The starting design is an antibody Fv that meets a DUF5655 domain-containing protein from Xanthomonadaceae with both chains. Its CDR-H3 rests on a largely hydrophobic patch, while acidic residues around it pair with the target's lysines and arginines. Every structure and binding effect described here is computed, not measured.

Target: MPPVWICPDCGRTFNRANVRHSCGTGDRAAMLANKPANLVALYEELERTAKAYGDIEIVAKDRYALFRTTRIFADVVFMKDVLRLALQLDRVVEHPLFFKTVQDPRGRVQQVAKLHDLAELRAIEPYLRQAHRYATT

Starting design: VH: QVQLVQSGAEVKKPGASVKVSCKAFGYTFTDDDIHWVRQAPGQGLEWVGWIDPDDGETRYAQKFQGRVTMTRDTSISTAYMELSRLRSDDTAVYYCARSGDIWPDVIDSWGQGTMVTVSS VL: DIQMTQSPSSVSASVGDRVTIACQASQYIDDSLNWYQQRPGKAPQLLIYAASNLLSGVPSRFSGSGSGTDFTLTINSLQPEDFATYYCQQDSKSPQTFGGGTKLEIK

A model of the two together, with the target as the first chain:
């Protein structure tokens, strides 16, 4: 019933026209500025992969991005030589790339990996999909 | 459980330098960033910068650029902040703090603080 | 730099009261806002991250709300141990900046 407005700059959808918001295109460009080209390329593939699962919102900060549906399901940090990817999951999963696990008492699990290249991204992609599925309501 | 233990209080004269240490316990020191935050007496909190203990990369607030140096010794799980050319308005409690268990820049654990007093 | 403005600078309230503390950012920070509690003589402690997410172990009487530039910390049914100073802090852009603090005094 409420009208749908799609921001012409960033493509996000809202109930009202011209809603003030974090327009991802501008913040995204600032986040990617002066980052190593190989990490930017890896991030862009990670971003493309996540967007293919469905409608997501990406919040860009100075050195990292938050991937969200109704909840944040991943964060991605530009480190010196790697992307650090943290996934929000409903259970602990075993994979050699996950070097850190954070469990909270409510049963949510954060699994953290450092990604150097596309092969590593492809190896953990099934868990990125699971994190997205878990965050979908 | 995460614990950050800082070196003791310091009294310095203007123009001197101070180096505060922060020893980490209860987690893998190189996994998470260490931030430094200061609080002048009766005042609010001011971010100084961070260090990535894994590779030593740093970022400083512009206000401190050129006067602050953050380092670490991974063999003893210890971070350091050195502030040079001290002025009386550098009098503050200096905290080290960890980020990374929640989201990258969310500070989730704090040291006990180190009082640095600069007086002539 | 992003300026963070807290109000009020202090508040007096009784045990059982509902208290609200406001924080305003000088530019849009989405939900990149954290709340800290600092008891006298102690280091700050994280209460709330990303505007509304309560840290595990923090009592449910604490809640956070807001996005964009305007944020609120609410304490329902104030308890004696809530006597402290509260700070908001943005982590959207470097340098990270804190609000001036709100001192909560128990009558």
């Amino acid at each position: 019933m409420p009208p749908v407005w799609i921001c012409p700059d960033c493509g996000r959808t809202f109930n009202r026209a011209n809603v003030r918001h974090s327009c991802g295109t501008g913040d995204r460009a600032a986040m990617l500025a002066n980052k190593p080209a190989n990490l930017v390329a890896l991030y862009e593939e990670l971003e493309r992969t996540a967007k293919a699962y469905g409608d997501i919102e990406i919040v860009a900060k100075d050195r990292y991005a938050l991937f969200r549906t109704t909840r944040i399901f991943a964060d991605v940090v530009f480190m010196k030589d790697v992307l650090r990817l943290a996934l929000q999951l409903d259970r602990v999963v075993e994979h050699p790339l996950f070097f850190k696990t954070v469990q909270d008492p409510r049963g949510r699990v954060q699994q953290v990996a450092k990604l150097h290249d596309l092969a590593e991204l492809r190896a953990i992609e099934p868990y990125l999909r699971q994190a997205h599925r878990y965050a979908t309501t | 459980q995460v614990q950050l233990v800082q070196s003791g209080a310091e009294v310095k004269k203007p123009g001197a330098s101070v180096k505060v240490s922060c020893k980490a316990f209860g987690y893998t020191f190189t996994d998470d960033d260490i931030h430094w935050v200061r609080q002048a007496p009766g005042q609010g909190l001011e971010w100084v910068g961070w260090i990535d203990p894994d590779d030593g990369e740093t970022r400083y607030a512009q206000k401190f650029q050129g006067r602050v140096t953050m380092t670490r010794d991974t063999s003893i799980s210890t971070a350091y902040m050195e502030l040079s050319r001290l002025r009386s308005d550098d009098t503050a409690v200096y905290y080290c703090a960890r980020s990374g268990d929640i989201w990258p820049d969310v500070i989730d654990s704090w040291g006990q603080g180190t009082m640095v007093t600069v007086s002539s | 730099d992003i300026q963070m403005t807290q109000s009020p600078s202090s508040v007096s309230a009784s045990v059982g009261d509902r208290v609200t503390i406001a924080c305003q950012a000088s530019q849009y920070i989405d939900d990149s806002l954290n709340w800290y509690q600092q008891r006298p003589g102690k280091a700050p402690q994280l209460l709330i991250y990303a505007a509304s997410n309560l840290l595990s172990g923090v009592p449910s009487r604490f809640s956070g709300s807001g996005s964009g530039t305007d944020f609120t910390l609410t304490i329902n049914s104030l308890q004696p141990e809530d006597f402290a100073t509260y700070y908001c802090q943005q982590d959207s852009k470097s340098p990270q900046t804190f609000g001036g603090g709100t001192k909560l005094e128990i009558k």

Binder residues carry H: or L: for the heavy or light chain, and target residues have no prefix. Numbering is sequential along each chain.

The first variant combines H:Gly100 to Ile in CDR-H3 with L:Ser56 to Gly in CDR-L2. The original glycine only grazes Arg84, Lys100 and Gln110, and the serine brushes Pro105. The pair is predicted to weaken binding, so the starting design remains the template, the best design so far. No reliable pose emerges, and neither mutation can be singled out.

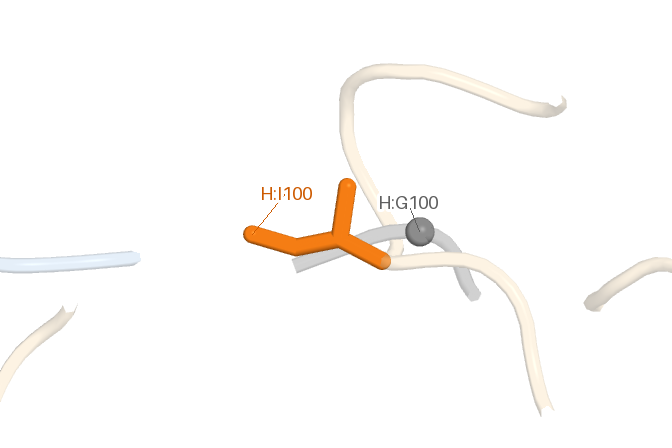
H:Gly100 to Ile, with the old side chain gray and the new one orange; target residues, blue in close-ups, are too distant to appear here. Only one of the repeated predictions is pictured each time, with dashes for its possible hydrogen bonds; the discussion ignores those that don't recur across predictions.

H:Asp105 to Ala changes a CDR-H3 residue that forms a salt bridge with Arg63 and lies against Tyr64. With alanine in place, the modelled engagement is far worse than the template's. The variant cannot be placed with confidence, but losing a countercharge for Arg63 is the likely cost.

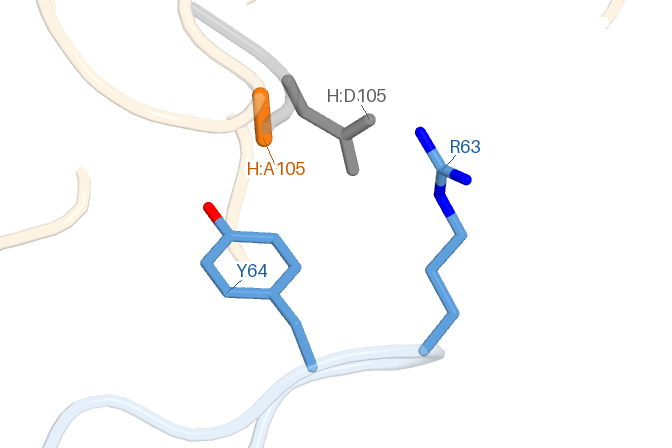
H:Asp105 to Ala, laid onto the template's pose beside Arg63 and Tyr64.

In CDR-L3, L:Ser94 to Arg replaces a residue that makes a backbone hydrogen bond to Asp62. This interface is predicted to bind worse. Its geometry is uncertain, though a positive charge near Arg63 is plausibly unwelcome.

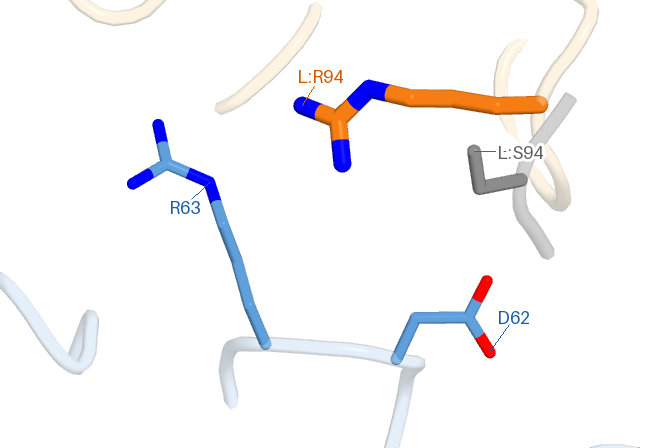
L:Ser94 to Arg, with Asp62 and Arg63.

H:Trp50 to Glu exchanges a CDR-H2 ring that packs against Arg63 for an acid. The mutation is expected to make binding weaker. There is no dependable pose to inspect, but the result suggests that another negative charge cannot substitute for aromatic packing on this arginine.

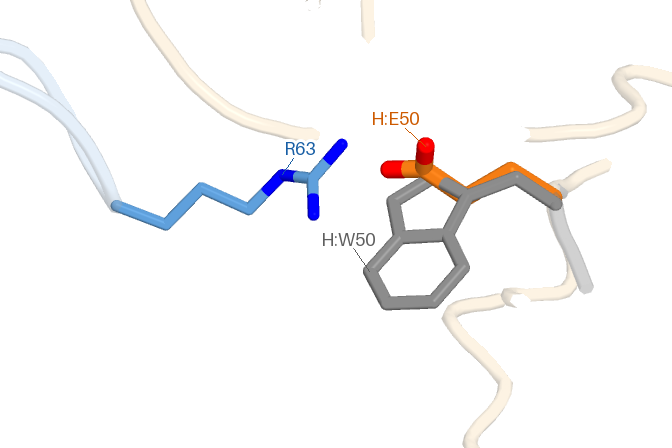
H:Trp50 to Glu, laid onto the template's pose beside Arg63.

Next, L:Asn53 to Thr comes with L:Ser94 to Tyr. The asparagine, in CDR-L2, has no persistent target contact, and the serine has its backbone bond to Asp62. The predicted effect on affinity is strongly beneficial, and both mutations enter the template. L:Tyr94 keeps the backbone bond, packs against Asp62 and Arg63, and hydrogen-bonds to Arg63. Elsewhere, H:Gly100 gains a backbone bond to Lys100. Since L:Thr53 also finds no lasting partner, the tyrosine is the likelier contributor, although this variant does not separate them.

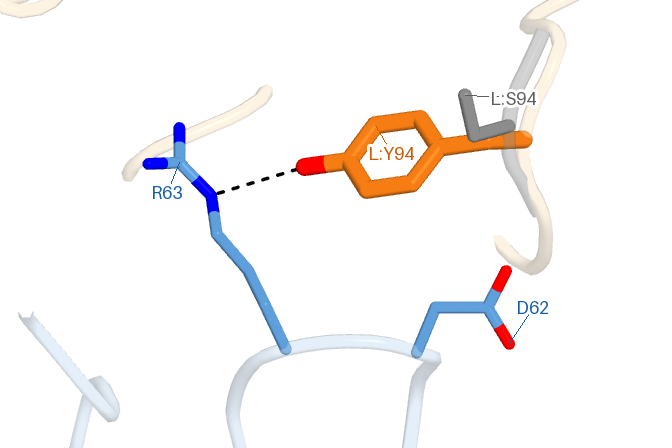
L:Ser94 to Tyr, with Asp62 and Arg63.

L:Ser32 to Asp alters a CDR-L1 residue that hydrogen-bonds to Lys61. In the calculation, it hurts binding. The aspartate does form a salt bridge with Lys61, but L:Ser92 and L:Lys93 lose contacts with Asp62, and H:Gly100 loses its bond to Lys100. The new ion pair apparently does not repay the disturbance.

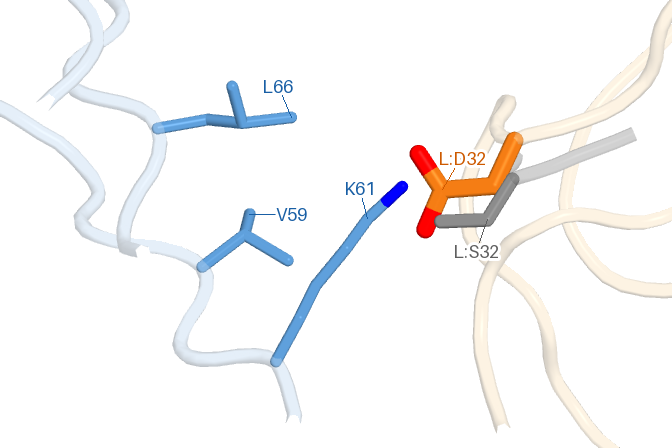
L:Ser32 to Asp, with Val59, Lys61 and Leu66.

H:Asp33 to Lys is paired with L:Tyr28 to Gln. The CDR-H1 aspartate bridges to Arg63, while the CDR-L1 tyrosine lies against Arg12, Phe14, His21 and Ser22. Together they are predicted to weaken binding greatly, and no trustworthy pose results. Reversing a charge beside Arg63 is an obvious suspect, but the lost ring may matter too.

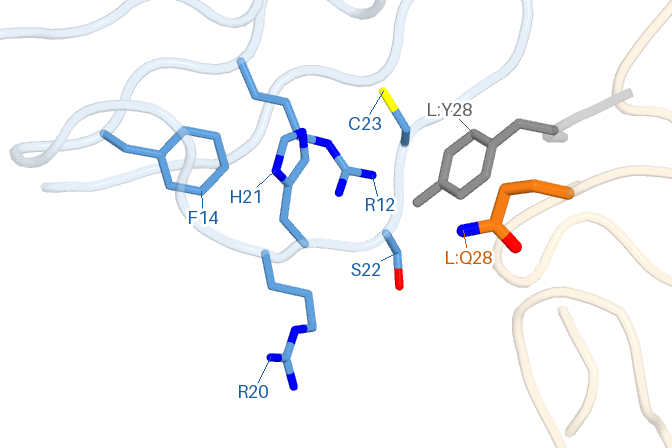
L:Tyr28 to Gln, with Arg12, Phe14 and Arg20 through Cys23.

Another variant joins H:Ile102 to Val with L:Tyr94 to Trp. The CDR-H3 isoleucine makes a backbone hydrogen bond to Gln110, and the tyrosine holds Asp62 and Arg63. With both in place, predicted engagement is far worse than the template's. The pose is unresolved. Tryptophan may fit poorly where tyrosine sat, valine may offer too little surface, or both.

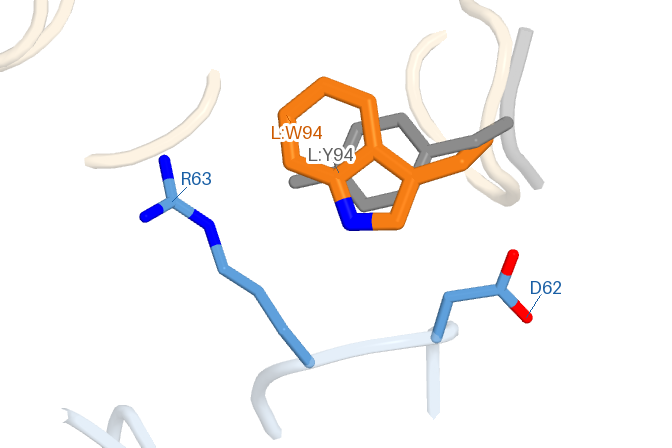
L:Tyr94 to Trp, laid onto the template's pose beside Asp62 and Arg63.

L:Leu54 to Phe enlarges a CDR-L2 residue that just reaches Arg106. The modelled interface binds far worse. The ring packs against Arg106, but the pose shifts: H:Asp31 leaves Phe99 and Lys100 and takes over the Lys114 salt bridge from H:Asp54. A gain at the edge seems to unseat the heavy chain, despite some new polar contacts.

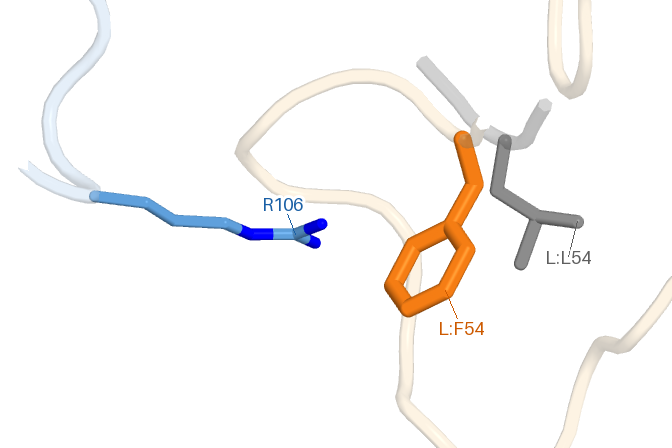
L:Leu54 to Phe, with Arg106.

H:Asp31 to His changes the CDR-H1 residue resting on Phe99 and Lys100. The mutation is expected to make binding tighter, and it joins the template. Histidine keeps that packing and adds a backbone hydrogen bond to Arg84, while neighbouring H:Asp32 gains a salt bridge to the same arginine. Recruiting Arg84 probably outweighs the packing lost at L:Tyr28.

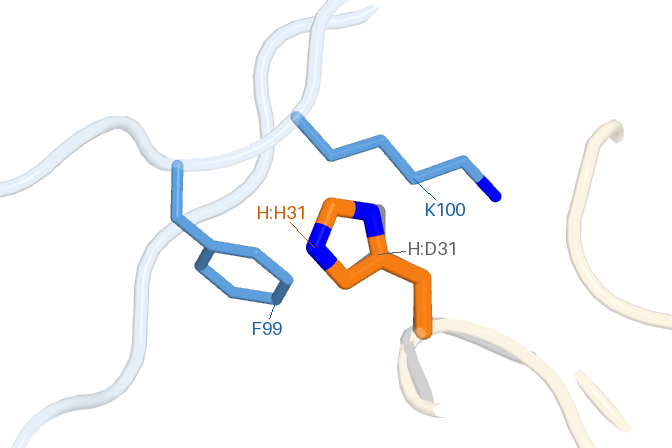
H:Asp31 to His, with Phe99 and Lys100.

L:Asp30 to Gln neutralizes a CDR-L1 residue that touches Ser22 and Val59 and sits near the like-charged Glu57. Essentially no effect on affinity is expected, so the template keeps aspartate. Glutamine hydrogen-bonds to Glu57 and stays on Val59, but the Ser22 contact goes, as does that between H:Trp103 and Asp75. The gains and losses may simply cancel.

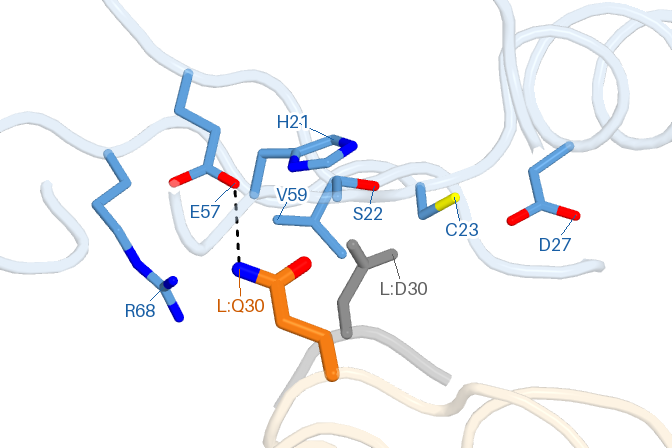
L:Asp30 to Gln, with neighbours including Ser22, Glu57, Val59 and Arg68.

L:Ser92 to Leu alters a CDR-L3 residue whose main chain hydrogen-bonds to that of Asp62. In the calculation, it neither clearly helps nor hurts binding, and it is not kept. Leucine gives up that bond and packs against Lys61, while H:Glu57 gains a salt bridge to Arg63 and H:Trp103 loses some packing. This looks like an even trade.

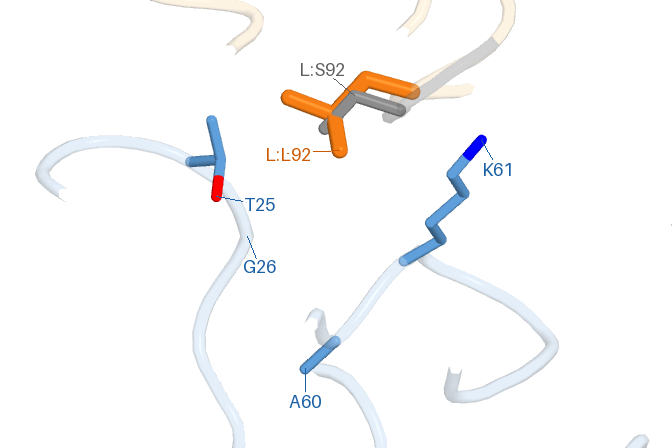
L:Ser92 to Leu, with Thr25, Gly26, Ala60 and Lys61.

H:Ile102 to Trp puts a large ring where isoleucine contributes its backbone bond to Gln110. It is predicted to strengthen binding and is carried into the template. Tryptophan keeps that bond, adds another to Gln88, and spreads across Val102 to Asp104 and Arg108 to Gln110. The pose shifts, bringing H:Glu57 onto Lys80 and costing backbone bonds at H:Gly100 and H:Asp101. Covering strand surface that isoleucine leaves unused probably accounts for the gain.

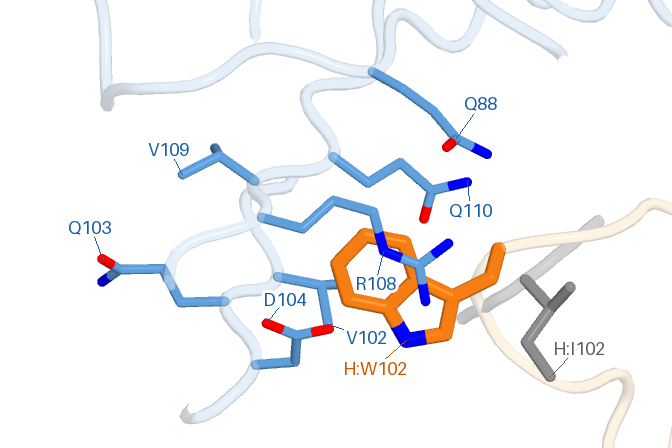
H:Ile102 to Trp, with Gln88, Val102 through Asp104 and Arg108 through Gln110.

L:Tyr94 to Ala removes the ring from a residue that now packs against Arg63 and makes a backbone bond to Asp62. With alanine in place, modelled engagement is worse than the template's, so tyrosine stays. The backbone bond survives, but the Arg63 packing disappears, along with salt bridges from H:Asp32 to Arg84 and L:Asp30 to Arg68. This single mutation supports a role for the tyrosine side chain itself.

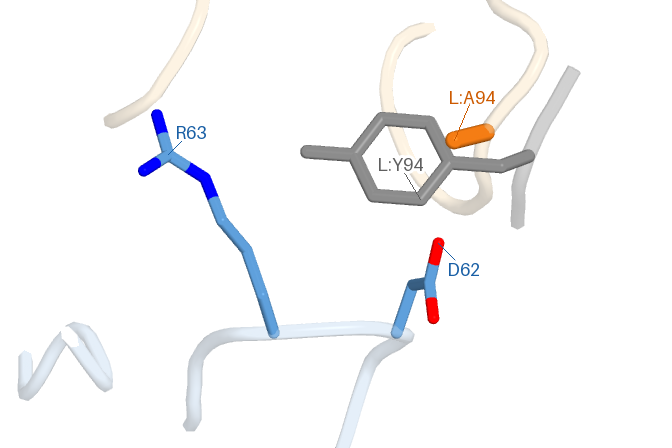
L:Tyr94 to Ala, with Asp62 and Arg63.

The best design overall carries H:Asp31 to His, H:Ile102 to Trp, L:Asn53 to Thr and L:Ser94 to Tyr. It is predicted to bind far better than the starting design, with a confidently modelled interface.

Final design: VH: QVQLVQSGAEVKKPGASVKVSCKAFGYTFTHDDIHWVRQAPGQGLEWVGWIDPDDGETRYAQKFQGRVTMTRDTSISTAYMELSRLRSDDTAVYYCARSGDWWPDVIDSWGQGTMVTVSS VL: DIQMTQSPSSVSASVGDRVTIACQASQYIDDSLNWYQQRPGKAPQLLIYAASTLLSGVPSRFSGSGSGTDFTLTINSLQPEDFATYYCQQDSKYPQTFGGGTKLEIK

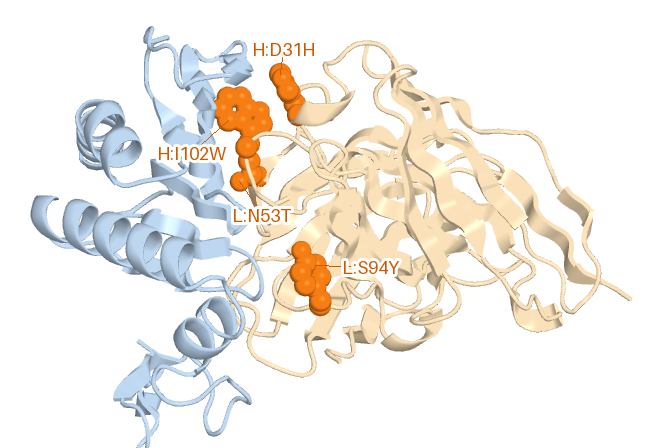
The final complex, with the target pale blue, the binder pale orange and the mutated side chains as orange spheres.

The predictions favor a binder that surrounds Arg63 with both acids and rings: aspartates at H:33 and H:105, tryptophan at H:50 and tyrosine at L:94. In CDR-H3 they favor tryptophan at H:102 across the target's strands, beside H:Trp103 and H:Pro104, which cover the patch around Leu66 but were never varied. Histidine suits H:31, next to Phe99, while the acids at H:32, H:54, H:101 and L:31 meet Arg84, Lys100, Lys114 and Arg68. L:32 does better as serine than as aspartate, whereas L:30 tolerates glutamine and L:92 leucine. The changes to avoid are stripping acids or rings from around Arg63, putting positive charge near it, and adding a local contact, as phenylalanine does at L:54, that gains less than it disrupts.